A minibinder against a DUF3077 domain-containing protein

Our target is a DUF3077 domain-containing protein from the Pseudomonas syringae group: MIDQESHMLKIVPDLPLFSANPNISHEDALMHASDLLRCAMTSAAEFSDSMTGTQRDMTLSIMHLVEMAKVMIDSTIDNPQAP

We start from this 94-residue minibinder: DDDDDDKKVLATIVRAIATQMDQFYDEFKENDPDMAEALREMAKQVLDAFTAYVDVVDDDDDDDDDDDDDDDELLLDAVRILQKLFDKFYSASN

Computed backbone of the complex, before any changes:
């Protein structure tokens, strides 16, 4: 019995458990995704303030890419072309 | 079609994010462990965001409606790349 849990060890992710609440509405899930991207942008901006040169530029590039993705996710929430 | 272009652009953005984060991790992991951890936290947040997004856009389809999702596969592949990157960051920091 214990061997089954040991045998599954290499499949179990060491990552923090993430799971969407299965009862979350589509709009709530999209808003959550948008908020996570906003948190990532804030973290990138704060860290970029302590950097100079190429490292700062690369960090701001990630922030801009995340912002573009967030705009596209927000567009899905606000899509007026729903049939 | 314009809707297909939006998903292709998003997939391109996700791949660019993963590439930039991989380069940053290599720059920071030996010189700034706190920044490497912050990058891992950002990668997790970005991964969770795109996983939730993909789940919503795919949830509109059941198993019978698989035949016109080429752009969805591009986005799924991009998210898989980001997942592999996060796994690399987590393993390397251990």
């Amino acid at each position: 019995m214990i061997d089954q849990e040991s045998h599954m060890l290499k499949i179990v992710p060491d990552l923090p458990l993430f799971s969407a609440n299965p009862n979350i509405s589509h709009e709530d899930a999209l808003m959550h995704a948008s908020d996570l991207l906003r948190c990532a942008m804030t973290s990138a901006a704060e860290f970029s303030d302590s950097m100079t040169g190429t490292q700062r530029d690369m960090t701001l590039s990630i922030m801009h890419l995340v912002e573009m993705a967030k705009v596209m996710i927000d567009s899905t929430i606000d899509n007026p072309q729903a049939p | 079609d314009d809707d297909d272009d939006d998903k292709k652009v998003l997939a391109t953005i996700v791949r660019a994010i993963a590439t930039q984060m991989d380069q940053f991790y290599d720059e920071f992991k030996e010189n700034d462990p706190d920044m490497a951890e912050a990058l891992r936290e950002m990668a997790k947040q970005v991964l969770d965001a795109f996983t939730a997004y993909v789940d919503v856009v795919d949830d509109d389809d059941d198993d019978d409606d698989d035949d016109d999702d080429d752009d969805d596969e591009l986005l799924l592949d991009a998210v898989r790349i980001l997942q592999k990157l996060f796994d690399k960051f987590y393993s390397a920091s251990n």

The site is helical and largely hydrophobic. The binder's first helix lies along the target from M51 to M72, crossing I62 and L65. Its second helix follows the target from H26 to M51 and also reaches A69 and I73. All structures and binding effects here come from computation, and none is an experimental observation. Each mutant makes one or more swaps in the current lead, the best binder so far.

We begin with L10I, F24L, L39Q and A49V, and predicted affinity decreases. In the starting binder, L10 touches target A69, F24 covers target M58, T59 and I62, L39 grazes that same I62, and A49 sits against target A33, L36 and L37. The mutant cannot be placed reliably, so we cannot tell which swap does the harm.

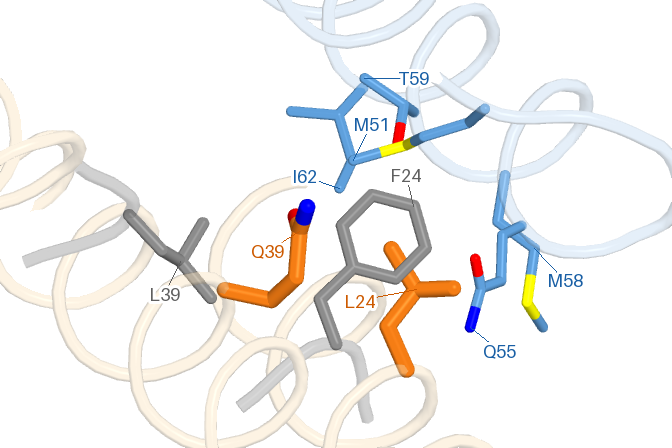
F24L and L39Q near target M58, T59 and I62, with old side chains in gray, new ones in orange and target residues in blue. Only one of the repeated predictions is pictured each time, with dashes for its possible hydrogen bonds; the text counts only contacts that most of the models share.

With M35L, Q45K, A49M and D59H, the modelled interface deteriorates. The swaps touch the binder's M35 contact with target F47 and M51, its Q45 hydrogen bond to the backbone of target A40, and its faint D59 contact with target H26. Methionine may also be too large for binder position 49, but there is no trustworthy pose to check.

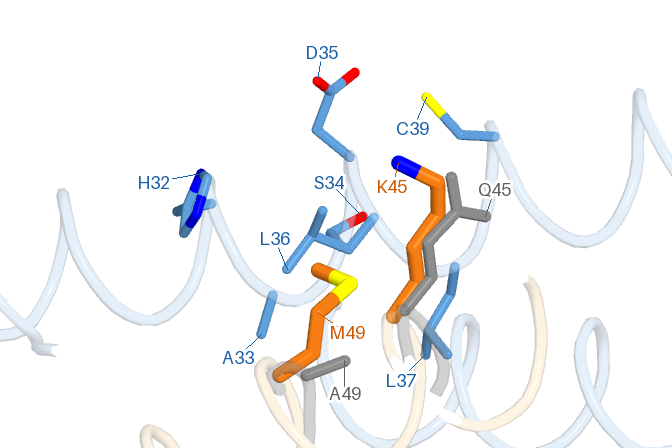
A49M and Q45K, overlaid on the earlier pose, beside target A33, L36, L37 and C39.

M42I alone leaves predicted affinity about the same. Methionine touches target A40 and A44, while the shorter, branched isoleucine keeps only A44. That loss seems to cost little, and the starting design remains the current lead.

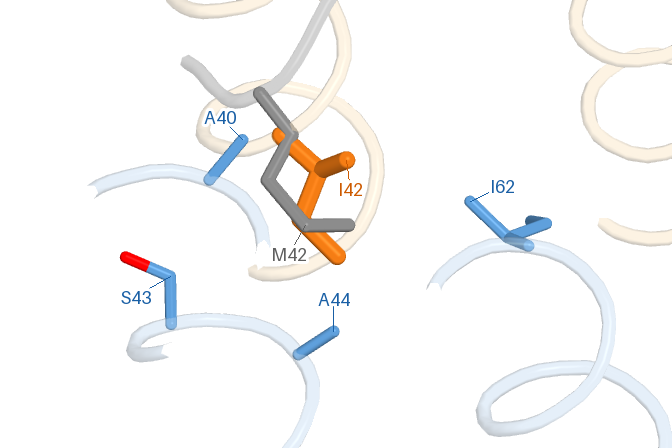
M42I beside target A40, S43 and A44.

Now take V14I, Q23R and M35K: predicted affinity increases. Binder position 14 has no stable contact before or after, position 23 only grazes target M58, and lysine 35 lies on target F47 and M51 as methionine did, presumably using its hydrocarbon stem. The new contacts come elsewhere, with binder F24, Q45 and F50 reaching target M51, C39 and I73, respectively. The benefit may be indirect, and all three swaps carry forward.

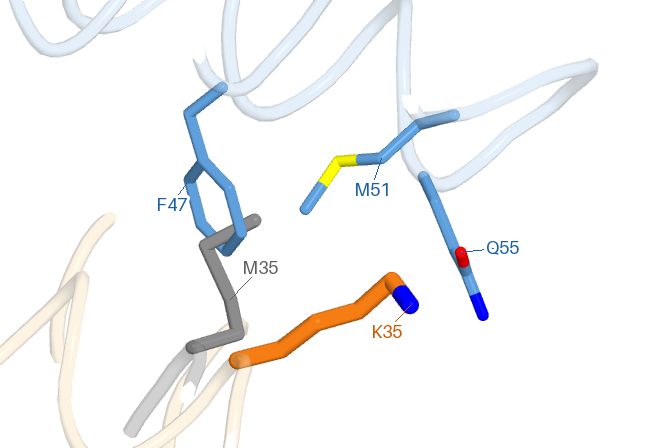
M35K beside target F47, M51 and Q55.

With A52I, the modelled interface improves. Alanine hardly reaches target A29, whereas isoleucine rests against target A29, H32 and A33. Here we can credit a single swap, which probably fills spare room with nonpolar surface. It joins the current lead.

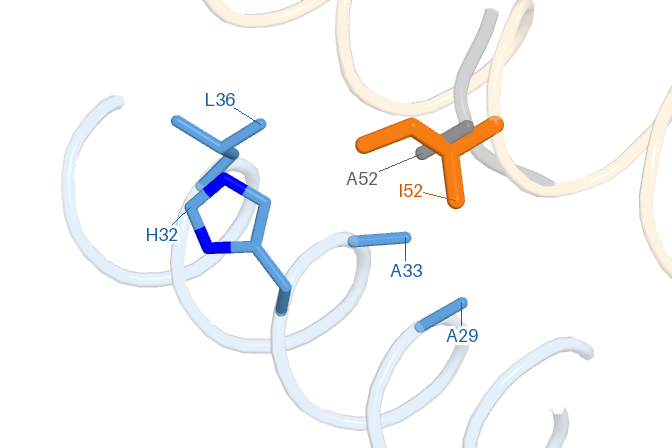
A52I beside target A29, H32 and A33.

Make the same swap one turn earlier, A49I, and predicted affinity decreases sharply. Alanine already nestles among target A33, L36 and L37, and with isoleucine no dependable pose emerges. The likely lesson is that an alanine in close contact leaves much less room to grow than one that falls short of the target.

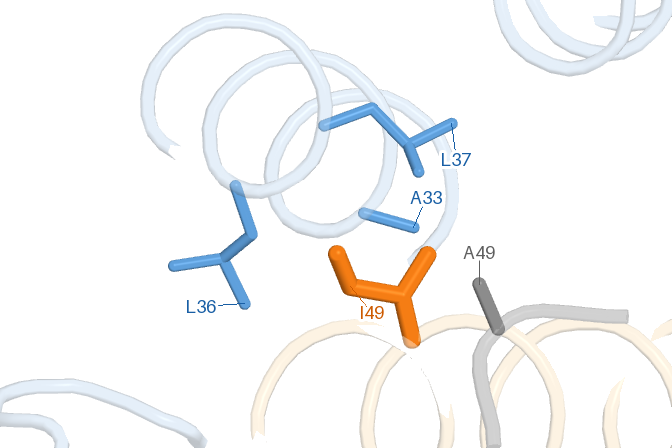
A49I beside target A33, L36 and L37.

Under D6S, V9I, F24Y and F50K, the modelled interface deteriorates badly. In the current lead, D6 and V9 touch target M72, F24 contacts target F47, M58, T59 and I62, and F50 lies on target L37, A69 and I73. A hydroxyl at 24 or a charge at 50 could be costly in such greasy surroundings, though the mutant's placement is too uncertain to say.

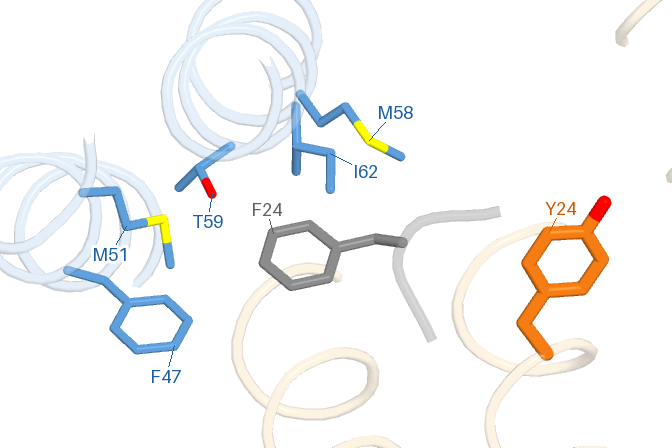
F24Y, overlaid on the earlier pose, near target F47, M58, T59 and I62.

L10M, Q20M, V46R and I52Y bring a large decrease in predicted affinity. Beforehand, binder L10 touches target A69 and M72, binder Q20 hydrogen-bonds to target S61, and binder V46 rests on target L37. Afterwards we have no reliable pose. Burying arginine at 46 is one suspect, and crowding target A29, H32 and A33 with tyrosine is another.

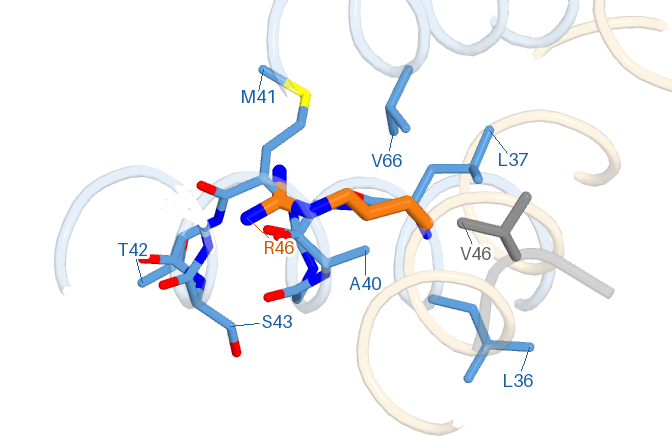
V46R, overlaid on the earlier pose, near target L37, A40 and V66.

For I13R with V46I, predicted affinity decreases. Arginine 13 keeps target M68 but gives up A69, while isoleucine 46 adds target A40 and V66 to L37. Binder E27 gains target Q55, but binder D6 and M21 lose target M72 and I62. A charge on this hydrophobic face plausibly outweighs the added packing.

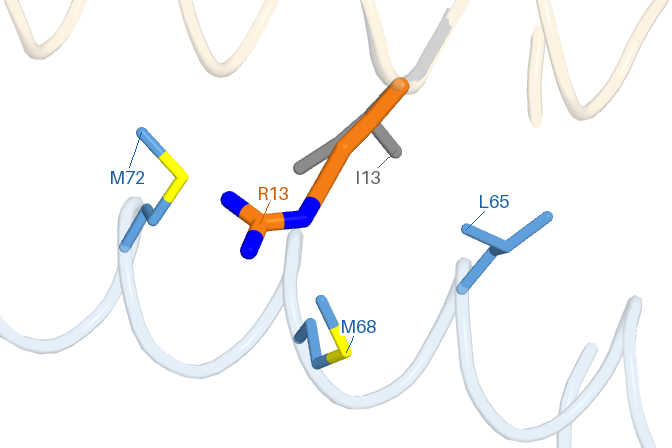
I13R near target L65, M68 and M72, with the old binder overlaid on the new pose.

Pair D2R with F24L, and the modelled interface improves. Binder position 2 makes no lasting contact either way. Leucine 24 keeps target M58 and T59, releases F47 and I62, and picks up Q55. The smaller side chain may settle more easily, although the charge change at 2 could also matter. Both swaps are kept. Notice that F24L was also in our first mutant, so a losing combination need not condemn each member.

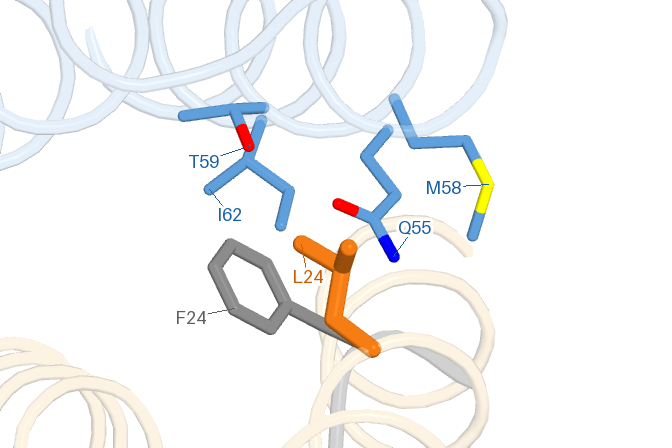
F24L near target Q55, M58, T59 and I62, with the old binder overlaid on the new pose.

Next come Q20L, A38K, M42I and D60I, and predicted affinity increases. Glutamine 20 touches only target I62 in the current lead, while leucine spans target M58, S61 and I62. Lysine 38 stays on target F47, isoleucine 42 trades target A40 for S43, and position 60 still only brushes target H26. Binder Q45 loses its hydrogen bond to target A40. Better nonpolar packing at 20 is an appealing explanation, but it is not isolated, and all four swaps go forward.

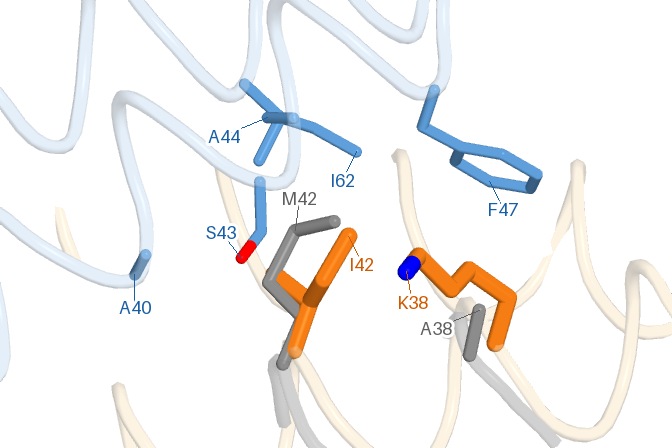
M42I and A38K beside target A40, S43, A44 and F47.

A16S and F50M leave the modelled interface about as good as before. Serine keeps alanine's contact with target L65. Methionine loses the ring's contacts with target L37 and A69 and merely skims I73, while binder Q45 regains its hydrogen bond. These changes may offset each other, and the current lead stays.

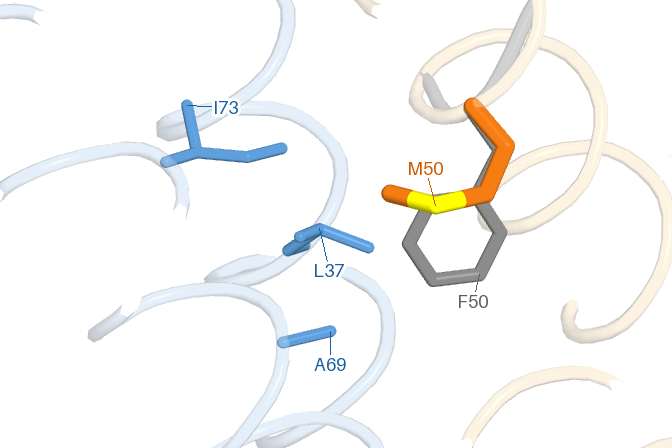
F50M near target L37, A69 and I73, with the old binder overlaid on the new pose.

With L20M, K38R, A49I and Y53T, predicted affinity decreases. Binder positions 38 and 49 keep their partners, but methionine 20 loses target S61, and threonine 53 retains target I73 without the tyrosine's reach to L30 and T76. The binder shifts: its I13 gains target A69, while its L10, I42 and Q45 lose target M72, A44 and C39. Extra bulk at 49 and the missing ring at 53 could both contribute.

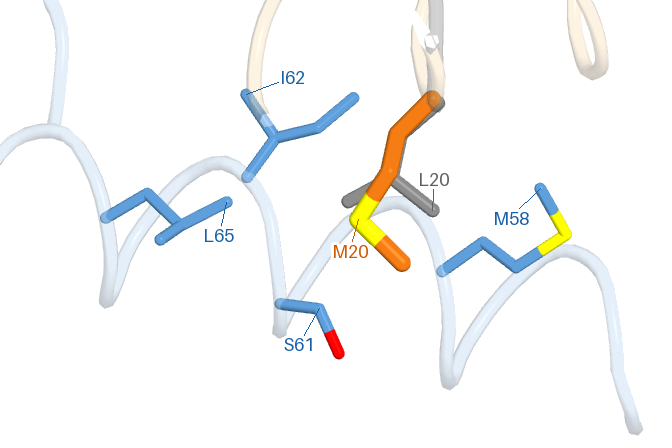
L20M near target M58, S61 and I62, with the old binder overlaid on the new pose.

After the single swap I17R, the modelled interface deteriorates severely. Isoleucine lies on target L65 and V66. Arginine keeps L65 but leaves V66, and hydrogen-bonds to the backbone of target S61. Binder V9, A16 and L20 each lose a contact, although Q45 and Y53 make gains. The new hydrogen bonding apparently cannot pay for putting a charge in this hydrophobic patch.

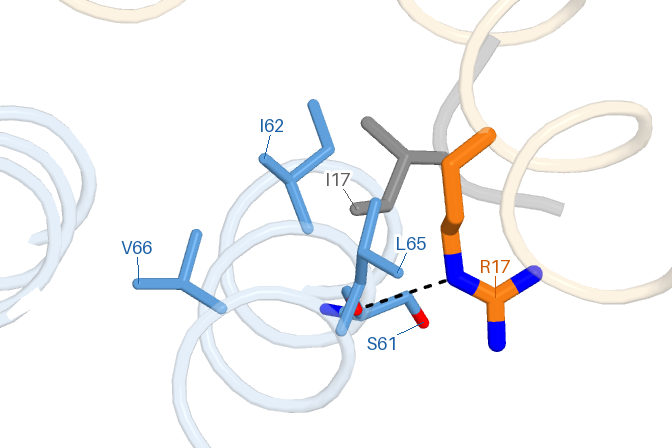
I17R beside target S61, L65 and V66.

D6N, A16S and R23P produce no clear change in predicted affinity. The three positions keep their respective target partners, M72, L65 and M58, and binder I13 gains target A69. Proline usually strains a helix, and the contacts do not explain why it is tolerated here. None of these swaps is kept.

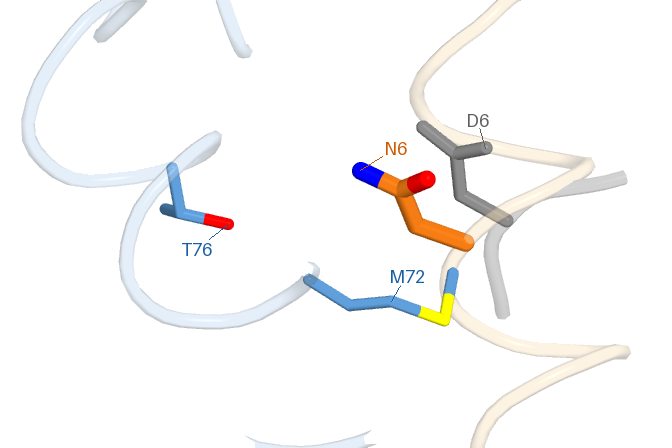
D6N near target M72 and T76.

Combine D3Y, L20F and D48R, and predicted affinity holds roughly steady. Tyrosine 3 finds target A82 where aspartate had no stable partner, phenylalanine 20 adds target L65 to leucine's contacts, and arginine 48 firms up a marginal contact with target L36. More contact does not automatically make a better design, and the current lead stands.

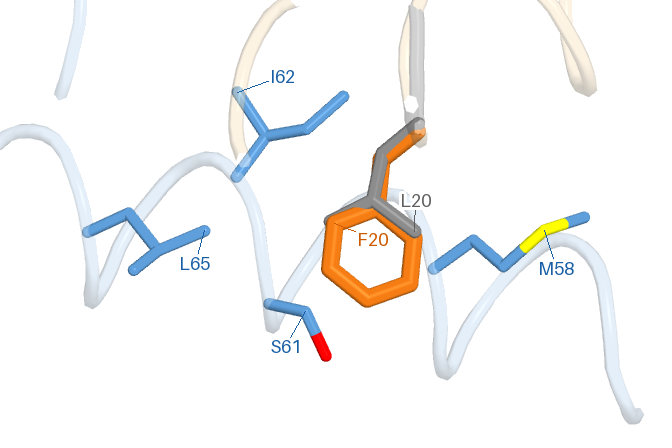
L20F near target M58, S61, I62 and L65, with the old binder overlaid on the new pose.

With M21L, the modelled interface neither improves nor deteriorates appreciably. Both side chains rest on target I62, and binder Q45 recovers its hydrogen bond to target A40. Either medium-sized hydrophobic residue seems to serve, and methionine stays.

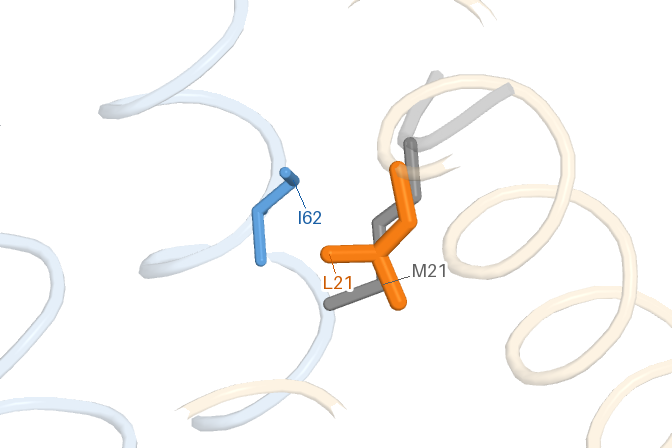
M21L beside target I62.

For R2K, V9I and I17L, predicted affinity is essentially unchanged. Binder position 2 still lacks a steady partner, position 9 stays on target M72, and leucine 17 adds target I62 to L65 and V66. Elsewhere, binder I13 and Q45 gain contacts while L10 loses target M72. The swaps are not adopted, but they suggest that hydrophobic character matters more than exact shape at 17.

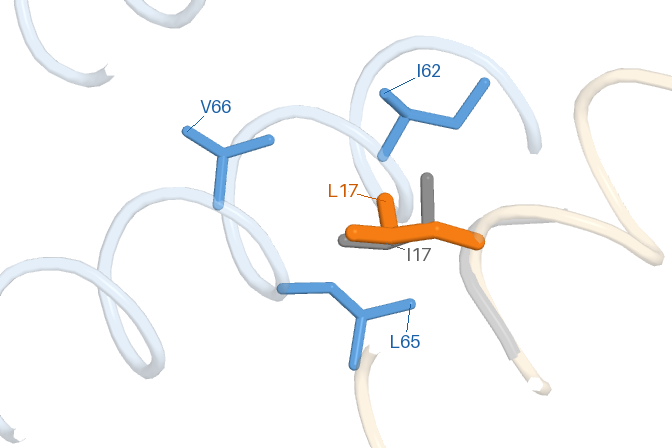
I17L near target I62, L65 and V66, with the old binder overlaid on the new pose.

A16G, D48E and I60V leave the modelled interface on a par with the current lead. Glycine nearly loses alanine's contact with target L65, position 48 still just grazes target L36, and valine 60 settles more closely on target H26. Binder I13 also gains target A69. Small gains and losses seem to cancel, and the swaps are set aside.

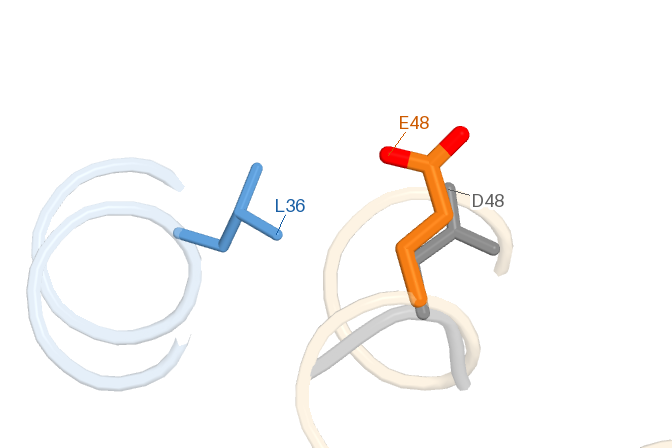
D48E beside target L36.

The best design overall, with a large increase in predicted affinity over the start, is this one: DRDDDDKKVLATIIRAIATLMDRLYDEFKENDPDKAEKLREIAKQVLDAFTIYVDVVDDIDDDDDDDDDDDDELLLDAVRILQKLFDKFYSASN

It carries D2R, V14I, Q20L, Q23R, F24L, M35K, A38K, M42I, A52I and D60I, and its interface is modelled with confidence.

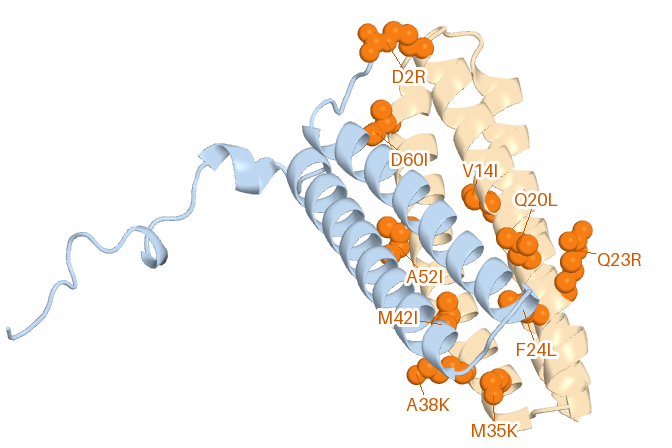
The final complex, with the target in pale blue, the binder in pale orange and side chains changed from the start as orange spheres.

So what does this target want? On the binder's first helix, the predictions favor a hydrophobic stripe: L10, I13 and I17 against the target from L65 to M72, then L20, M21 and L24 against the target from Q55 to I62. Around target F47, they favor nonpolar contact from binder F28, L39 and I42, and accept lysines at 35 and 38. Further along the second helix, they favor a small alanine at 49, a larger isoleucine at 52 against target A29, H32 and A33, and probably the tyrosine at 53 that spans target L30, I73 and T76.

The predictions argue most clearly against bulk at binder position 49 and arginine at 17. Positive charges at 13, 46 and 50 also look unfavorable, though each appears only alongside other swaps. In short, the modelled interface does best when we keep its center nonpolar, stay small where the helices already meet, and add size where a side chain falls short.